# Reading an antibody interface with a TonB family protein

The starting design is an antibody Fv, modelled against a TonB family protein from Sphingomonas. All structures and binding effects here are computed predictions, not experimental findings.

Target: MIAAFVTLLAAMQAQPASIATPPEIDSRPGRPLGVFPYPAEALRRRQEGTTVLSLHVSAKGRVTSCAVSQSSGADSLDQASCTFARTLRYRPARDASGNAVPAPTSFPMHWRLPPG

Starting design: VH: EVQLQESGPSLVKPSQTLSLTCSVTGDSVTDDVWSWIRKFPGNKLEYMGYINRLGVTNYHPSLKSRISITRDTSKNQYYLQLNSVTTEDTATYYCASEDDFVWGAGTTVTVSS VL: DIVLTQSPATLSVTPGDSVSLSCRASQSVKDFLHWYQQKSHESPRLLIKYATILGSGIPSRFSGSGSGTDFTLSINSVETEDFGMYFCQQDKSVPFTFGGGTKLEIK

Structure prediction before any mutation:
């Protein structure tokens, strides 16, 4: 299985003024980030790149919307990136009072073919 | 909202295999990390293992030789199989969602002749 | 295996008292420490997740503190419905483990 890299940089995105704590990816064991099937078309065409996603994360930590903010240069990689991102779980954003709130976040998905 | 319910026998004889089913509603069995946990007489809890959204399992080392966790996506269920049981396996067995921190109601299994 | 040690084993109190329950880990679990309540004949109920975050629908008299190895569950003004068993659980590292529990009982 050819895997894509998952980055944790999404937690560094700028927050709306009402957000005190940004969403964070749930990194507990059993959640192997960066293991997701390479799209067959992209594999056949030897396509690589980074898709940057704009996500909305609910107060329950689920991804409720996904849009491509920066294309990898390959439609199949961009589509697979949103498919993968919808499986992510987040610790939700919190406001100044500590209440869980919906928030946007950014998620870069790095697609790399294996060596050889 | 996710809900979990255990089902299976309440009495199993020593040396037999304990088989339990967890029925999941409100979420897909492919969309969480699903656990089996047991509570012994005397209130000791033991985490037995999980199956994740990719179908990959992790088992408590003391159980690894005799435990199996599997799933059936068409029925939205996942299963515990514990081989070669002894009276020390008498416990209340729970299934649980790791993402939502929700537990099933539990099912008490007695291992006795 | 990460051992979670809960103390005291039993805590006898009068309703209205404020109490603290301890959970200590044999090595750092960061904030991957969760607190559950279990009353007789019920399944465990999440109280606090990630050391400090109040679970959905949990009364504000419950709070959690700590990180790393020392964790505290606090109940401000215990109510009669709060009596029962309390467990801490870590999911930082496999195998995931539970503390031995604290029984909160009426004095």
């Amino acid at each position: 299985m050819i895997a894509a890299f998952v980055t944790l940089l999404a937690a560094m995105q700028a927050q709306p003024a009402s957000i005190a704590t940004p969403p964070e990816i749930d990194s507990r064991p059993g959640r192997p980030l960066g293991v997701f099937p390479y799209p067959a078309e992209a594999l056949r065409r030897r396509q690589e790149g980074t898709t940057v996603l704009s996500l909305h994360v609910s107060a329950k930590g689920r991804v409720t919307s996904c849009a491509v903010s920066q294309s990898s240069g390959a439609d199949s990689l961009d589509q697979a990136s949103c498919t993968f991102a919808r499986t992510l779980r987040y610790r939700p954003a919190r406001d100044a009072s500590g209440n869980a709130v919906p928030a946007p976040t950014s998620f870069p998905m790095h697609w790399r073919l294996p060596p050889g | 909202e996710v809900q979990l319910q255990e089902s299976g026998p309440s009495l199993v004889k020593p040396s037999q295999t304990l088989s339990l089913t967890c029925s999941v509603t409100g979420d897909s069995v492919t969309d969480d990390v699903w656990s089996w946990i047991r509570k012994f007489p005397g209130n000791k809890l033991e985490y037995m293992g999980y199956i994740n959204r990719l179908g990959v399992t992790n088992y408590h080392p003391s159980l690894k030789s005799r435990i199996s966790i599997t799933r059936d996506t068409s029925k939205n269920q996942y299963y515990l199989q514990l081989n070669s049981v002894t009276t020390e396996d008498t416990a209340t067995y729970y299934c649980a969602s790791e993402d939502d921190f929700v537990w099933g109601a539990g099912t008490t299994v007695t291992v006795s002749s | 295996d990460i051992v979670l040690t809960q103390s005291p084993a039993t805590l006898s109190v009068t309703p209205g008292d404020s109490v603290s329950l301890s959970c200590r880990a044999s090595q750092s679990v960061k904030d991957f420490l969760h607190w559950y309540q279990q009353k007789s004949h019920e399944s465990p109920r999440l109280l606090i997740k990630y050391a400090t975050i109040l679970g959905s629908g949990i009364p504000s008299r419950f709070s959690g503190s700590g990180s790393g190895t020392d964790f505290t569950l606090s109940i401000n003004s215990v109510e009669t419905e709060d009596f029962g068993m309390y467990f801490c659980q870590q999911d930082k590292s496999v195998p995931f483990t539970f503390g031995g529990g604290t029984k909160l009982e009426i004095k």

Numbering is sequential along each chain. Binder residues carry VH or VL; unprefixed residues belong to the target.

The Fv sits on the loop from Asp26 to Pro32. VH Asp99 and VL Asp91 form salt bridges with Arg28, while VH Phe101, VL Phe32 and VL Tyr50 pack against it. VH Val33, VH Tyr50 and VH Asn52 meet Gly30, and binder aspartates also pair with Arg31, Arg62, Arg89 and Arg91. Each mutant is built on, and compared with, the running best.

## VL Asp31Gly + VL Lys92Tyr

How does VL Asp31Gly + VL Lys92Tyr look for binding? Very poor: predicted binding deteriorates sharply. VL Gly31 gives up the salt bridge to Arg91. VL Tyr92 packs against Arg28 and Pro29 and makes a backbone hydrogen bond with Gly30, where the lysine only grazed Pro29. But the pose shifts, and VH Val33 loses Gly30 and Arg31. Either substitution could be responsible.

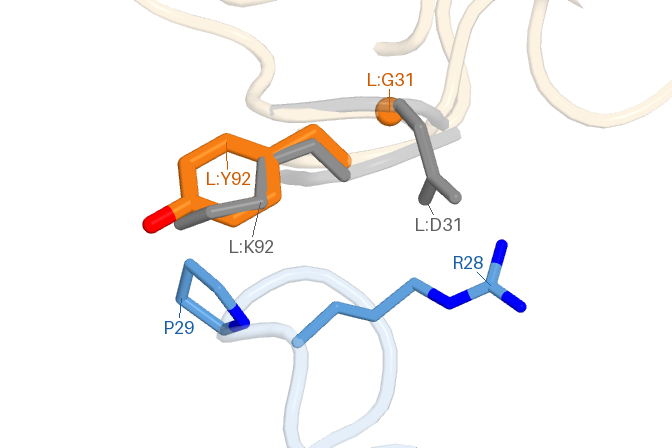
VL Asp31Gly + VL Lys92Tyr near Arg28 and Pro29, with the old binder overlaid on the new pose, old side chains gray, new ones orange and target residues blue. Here and below, any dashes link polar atoms that lie close in one sampled model; some don't hold up in repeat predictions, and the text doesn't count them.

## VH Asp99Trp

With VH Asp99Trp, would the complex be more or less stable? Much less stable, the model predicts. The aspartate, though close to the like-charged Asp26, bridges to Arg28, Arg31 and Arg89. Tryptophan offers only packing, against Asp26, Arg28 and Arg89, and VH Asn52 loses hold of Gly30. This cluster of arginines seems to need a compact negative charge.

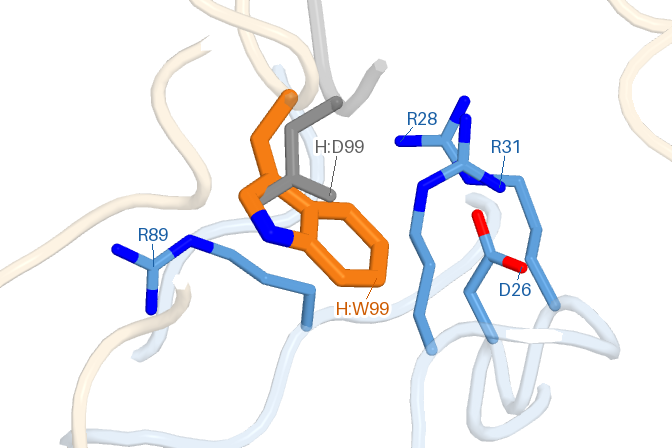
VH Asp99Trp with Asp26, Arg28, Arg31 and Arg89.

## VH Arg53Glu

Does VH Arg53Glu make the binder less sticky? Yes, it is predicted to be less sticky. The arginine merely brushes Thr87, whereas glutamate forms salt bridges with Arg31 and Arg89. Meanwhile, VH Tyr50 loses its hydrogen bond to Gly30 and VH Asn52 its packing there. Matching charges may not repay a looser fit around the loop.

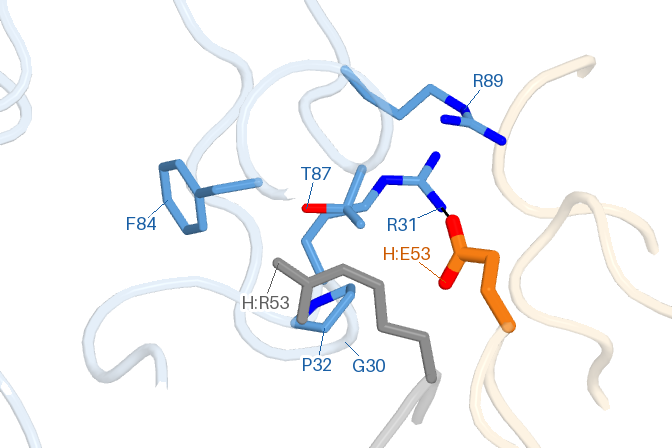
VH Arg53Glu with Arg31, Thr87 and Arg89.

## VL Tyr50Phe

Suppose VL Tyr50Phe goes in: is binding predicted to drop? No, it should stay about level. Removing the hydroxyl costs hydrogen bonds to Asp26 and Arg28, but the ring still lies against Arg28 and Arg91. The ring appears to be the useful part.

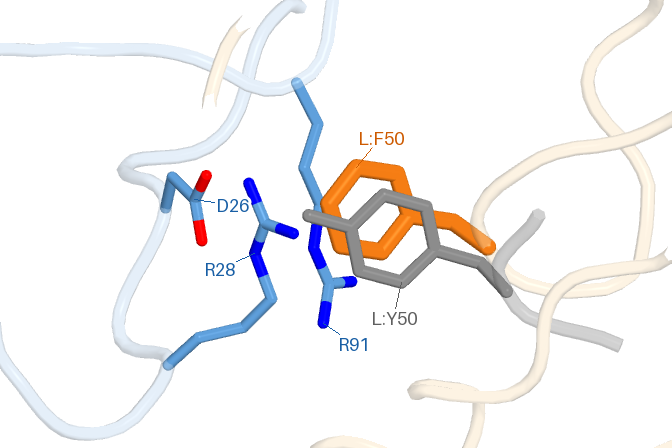
VL Tyr50Phe with Asp26, Arg28 and Arg91.

## VL Phe32Trp

What does VL Phe32Trp do for binding? Little: predicted binding is essentially unchanged. The larger ring extends its packing from Arg28 to Asp26 and Arg91, but VL Tyr50 loses its contacts with Arg28. Gain and loss plausibly cancel.

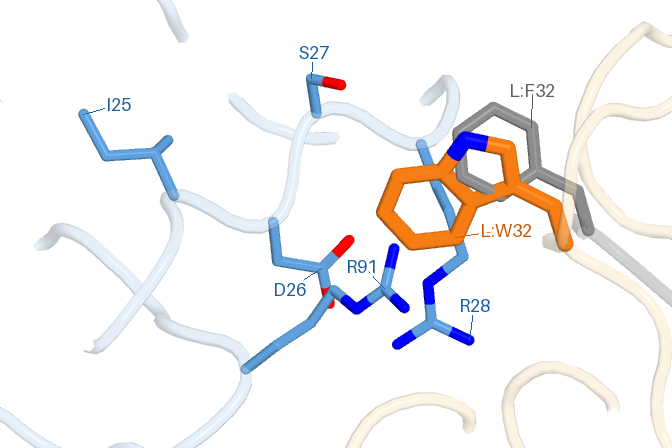
VL Phe32Trp with Asp26, Arg28 and Arg91.

## VL Ile53Met + VL Asp91Gly

Would VL Ile53Met + VL Asp91Gly leave the complex more or less stable? Less stable, by prediction. Methionine packs against Arg94 as isoleucine does, while glycine surrenders the aspartate's packing and salt bridge with Arg28. VH Val33 and VH Asn52 also slip off Gly30. The missing carboxylate is the likelier cause, though neither substitution is tested alone.

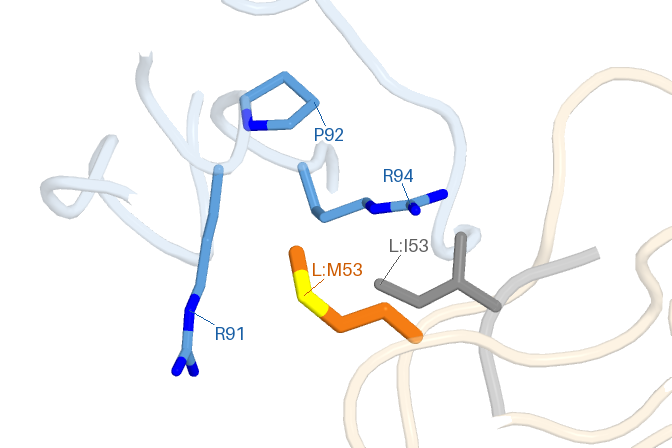
VL Ile53Met with Arg91, Pro92 and Arg94.

## VL Tyr50Arg + VL Asp91Glu

With VL Tyr50Arg + VL Asp91Glu, does the binder become less sticky? Yes, the model expects a weaker grip. VL Arg50 pairs with Asp26, but gives up the ring's packing and puts positive charge beside Arg91. VL Glu91 keeps the bridge to Arg28 and adds Arg31. The pose shifts and VH contacts with Gly30 fall away, so the new salt bridges may come at the expense of fit.

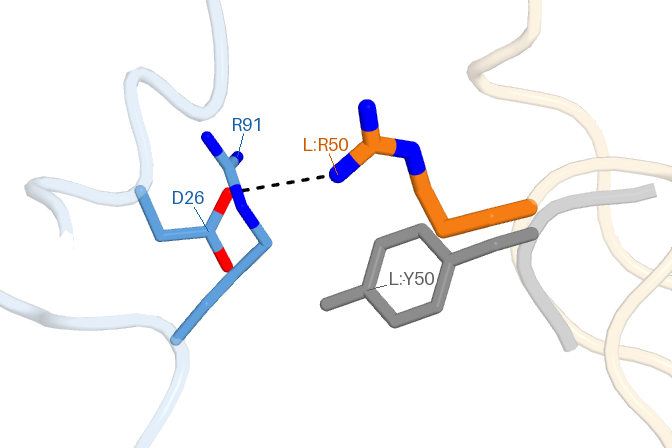
VL Tyr50Arg with Asp26 and Arg91, the old binder overlaid on the new pose.

## VH Asp27Thr

If VH Asp27Thr is introduced, is binding predicted to fall? No, it stays roughly level. The salt bridge to Arg62 disappears, and threonine finds no lasting partner. That bridge seems dispensable, perhaps because VH Asp100 also pairs with Arg62.

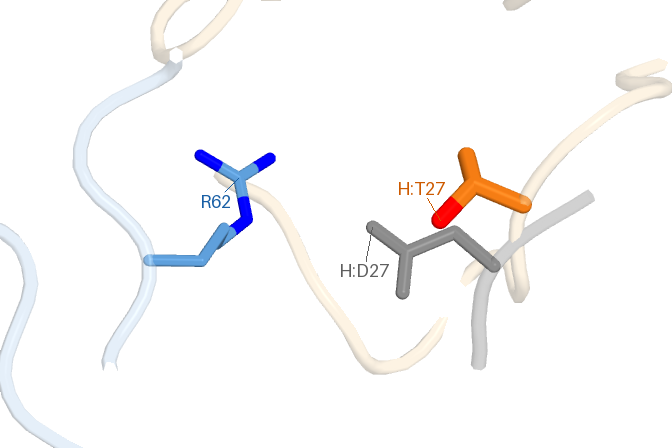
VH Asp27Thr with Arg62.

## VH Tyr50Phe + VH Glu98Ser

How does VH Tyr50Phe + VH Glu98Ser look? Promising: predicted binding improves. VH Phe50 loses the hydrogen bond to Gly30's backbone but now packs against Pro29 as well as Gly30. VH Ser98 keeps the glutamate's backbone hydrogen bond to Arg28. A nonpolar ring against proline and a smaller neighbor for the loop could both help, and the credit cannot be divided. The pair is carried forward as the running best.

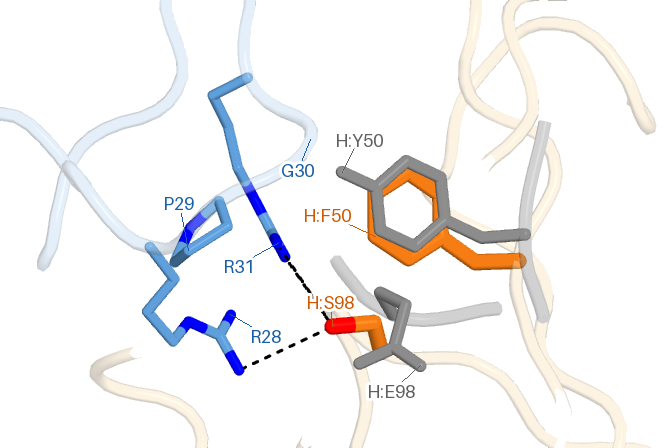
VH Tyr50Phe + VH Glu98Ser with Arg28, Pro29, Gly30 and Arg31.

## VH Ser98Lys

Would VH Ser98Lys make the complex more or less stable? Far less stable, as computed. Serine holds Arg28 through its backbone, but with lysine the model finds no reliable binding arrangement, so there are no new contacts to read. A long, positive side chain near Arg28 and Arg31 is a plausible culprit.

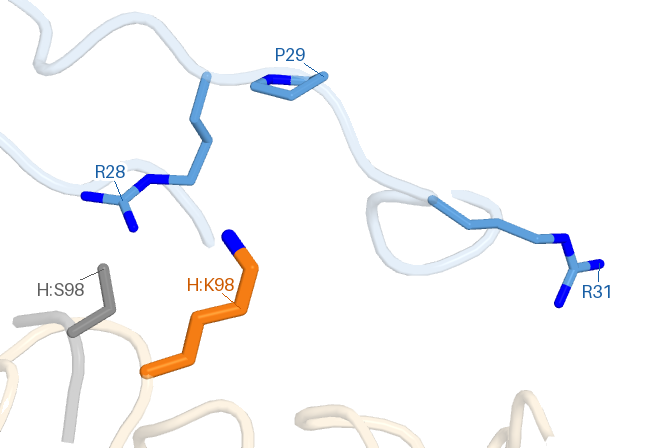
VH Ser98Lys with Arg28, Pro29 and Arg31.

## VH Arg53Tyr

Is the VH Arg53Tyr mutant less sticky? No, it is predicted to be stickier. In the running best, the arginine hydrogen-bonds to Thr87's backbone but sits near the like charges of Arg31 and Arg89. Tyrosine keeps that bond and packs against Arg31, Pro32, Thr87 and Arg89. Since glutamate fared poorly here, filling the site with a neutral ring seems to matter more than reversing the charge. This mutant becomes the running best.

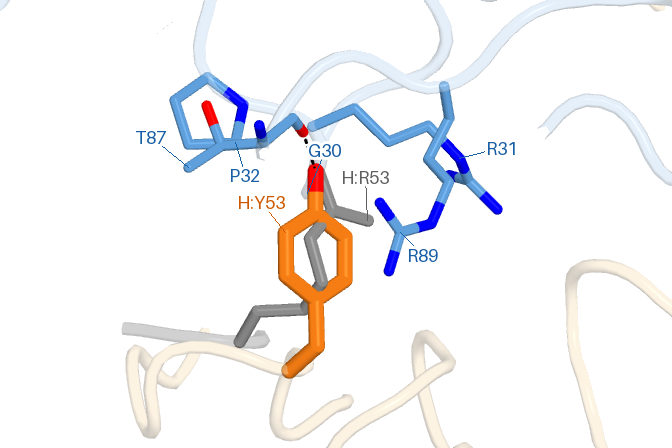
VH Arg53Tyr with Arg31, Pro32, Thr87 and Arg89.

## VH Ser98Lys alongside VH Tyr53

With VH Tyr53 in place, is VH Ser98Lys predicted to reduce binding? Yes, it is predicted to drop. Serine here hydrogen-bonds to Arg28 and Arg31. Lysine keeps the backbone bond to Arg28 and reaches Pro29's backbone, but loses Arg31 and brings its charge close to Arg28. VH Phe50 and VH Tyr53 also lose their proline contacts, suggesting crowding as well as repulsion.

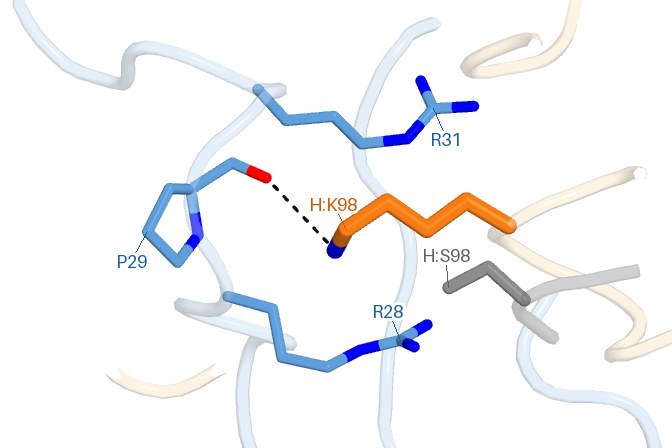
VH Ser98Lys in the VH Tyr53 design, with Arg28, Pro29 and Arg31.

## VH Val33Trp + VH Tyr53Trp

What is the outlook for VH Val33Trp + VH Tyr53Trp? Very poor, with a large predicted loss of binding. VH Trp33 trades valine's packing on Gly30 and Arg31 for contacts with Asp26, Arg28, Pro29 and Arg89. VH Trp53 retains only Arg89 from the tyrosine's contacts, and VH Ser98 loses its side-chain hydrogen bonds. Together the rings are probably too bulky.

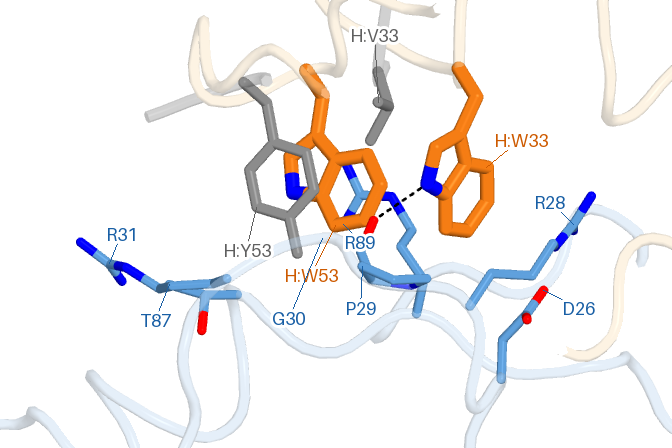
VH Val33Trp + VH Tyr53Trp with Arg28, Gly30, Arg31, Thr87 and Arg89.

## VH Ser98Asn + VH Phe101Leu

With VH Ser98Asn + VH Phe101Leu, is the complex more or less stable? About equally stable in the model. Asparagine keeps the backbone bond to Arg28 and a hydrogen bond to Arg31, apparently covering most of serine's role. VH Phe101 only skims Arg28 in the running best, and leucine does likewise.

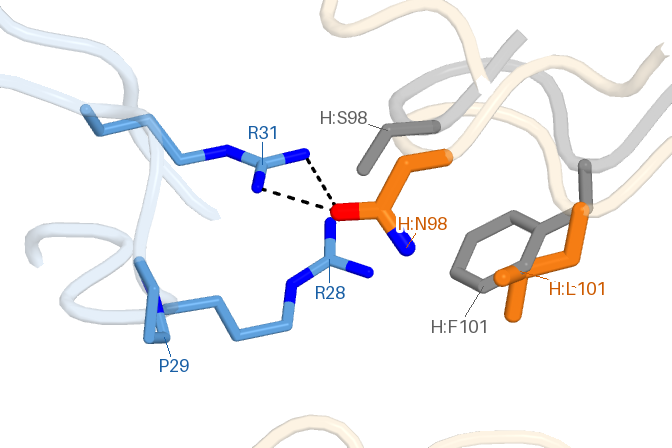
VH Ser98Asn + VH Phe101Leu with Arg28, Pro29 and Arg31.

## VH Asp31Glu

Does VH Asp31Glu make the binder less sticky? No, predicted stickiness rises. Glutamate keeps the aspartate's salt bridge to Arg89 and backbone bond to Arg62. It swaps the Arg62 salt bridge for packing and adds a backbone bond to Arg89, while VH Asp27 regains Arg62. The extra methylene may let it settle better between these arginines. The substitution is kept.

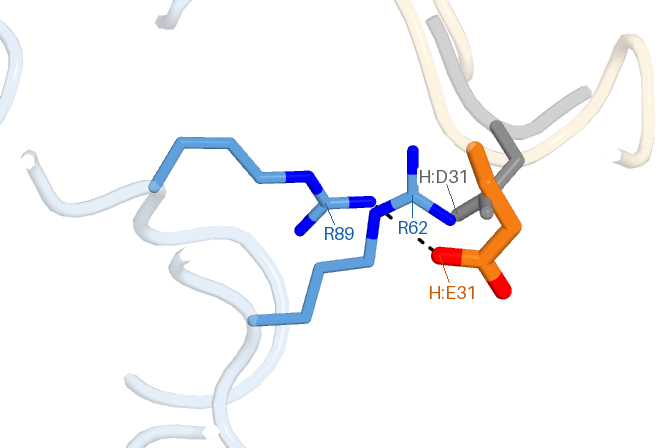
VH Asp31Glu with Arg62 and Arg89.

## The resulting design

The overall best carries VH Asp31Glu + VH Tyr50Phe + VH Arg53Tyr + VH Glu98Ser, with VL unchanged. Its predicted binding is far better than the starting design's, and its interface is modelled with confidence.

Final design: VH: EVQLQESGPSLVKPSQTLSLTCSVTGDSVTEDVWSWIRKFPGNKLEYMGFINYLGVTNYHPSLKSRISITRDTSKNQYYLQLNSVTTEDTATYYCASSDDFVWGAGTTVTVSS VL: DIVLTQSPATLSVTPGDSVSLSCRASQSVKDFLHWYQQKSHESPRLLIKYATILGSGIPSRFSGSGSGTDFTLSINSVETEDFGMYFCQQDKSVPFTFGGGTKLEIK

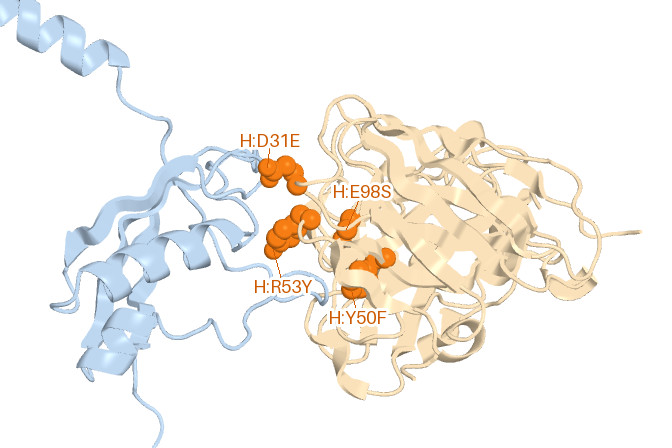
The whole final complex, with the target pale blue, the binder pale orange and side chains that differ from the start as orange spheres.

## What this target wants

The predictions favor carboxylates at particular places on this arginine-rich surface: VH Asp99 among Arg28, Arg31 and Arg62, VH Glu31 beside Arg89, and probably VL Asp91 against Arg28.

They also favor a close, uncharged fit around the loop. Aromatics at VL positions 32 and 50 flank Arg28, with some freedom in the choice of ring. VH Phe50 and VL Phe96 cover Pro29, VH Val33 and VH Asn52 hold Gly30, and VH Tyr53 fills the space by Pro32 and Thr87. VH position 98 suits a small, neutral hydrogen bonder.

The models argue against lysine at VH position 98, glutamate at VH position 53, and tryptophan at VH position 99 or at VH positions 33 and 53 together. New salt bridges alone are a poor guide: several mutants gain them, loosen their contact with Gly30 and are predicted to bind worse.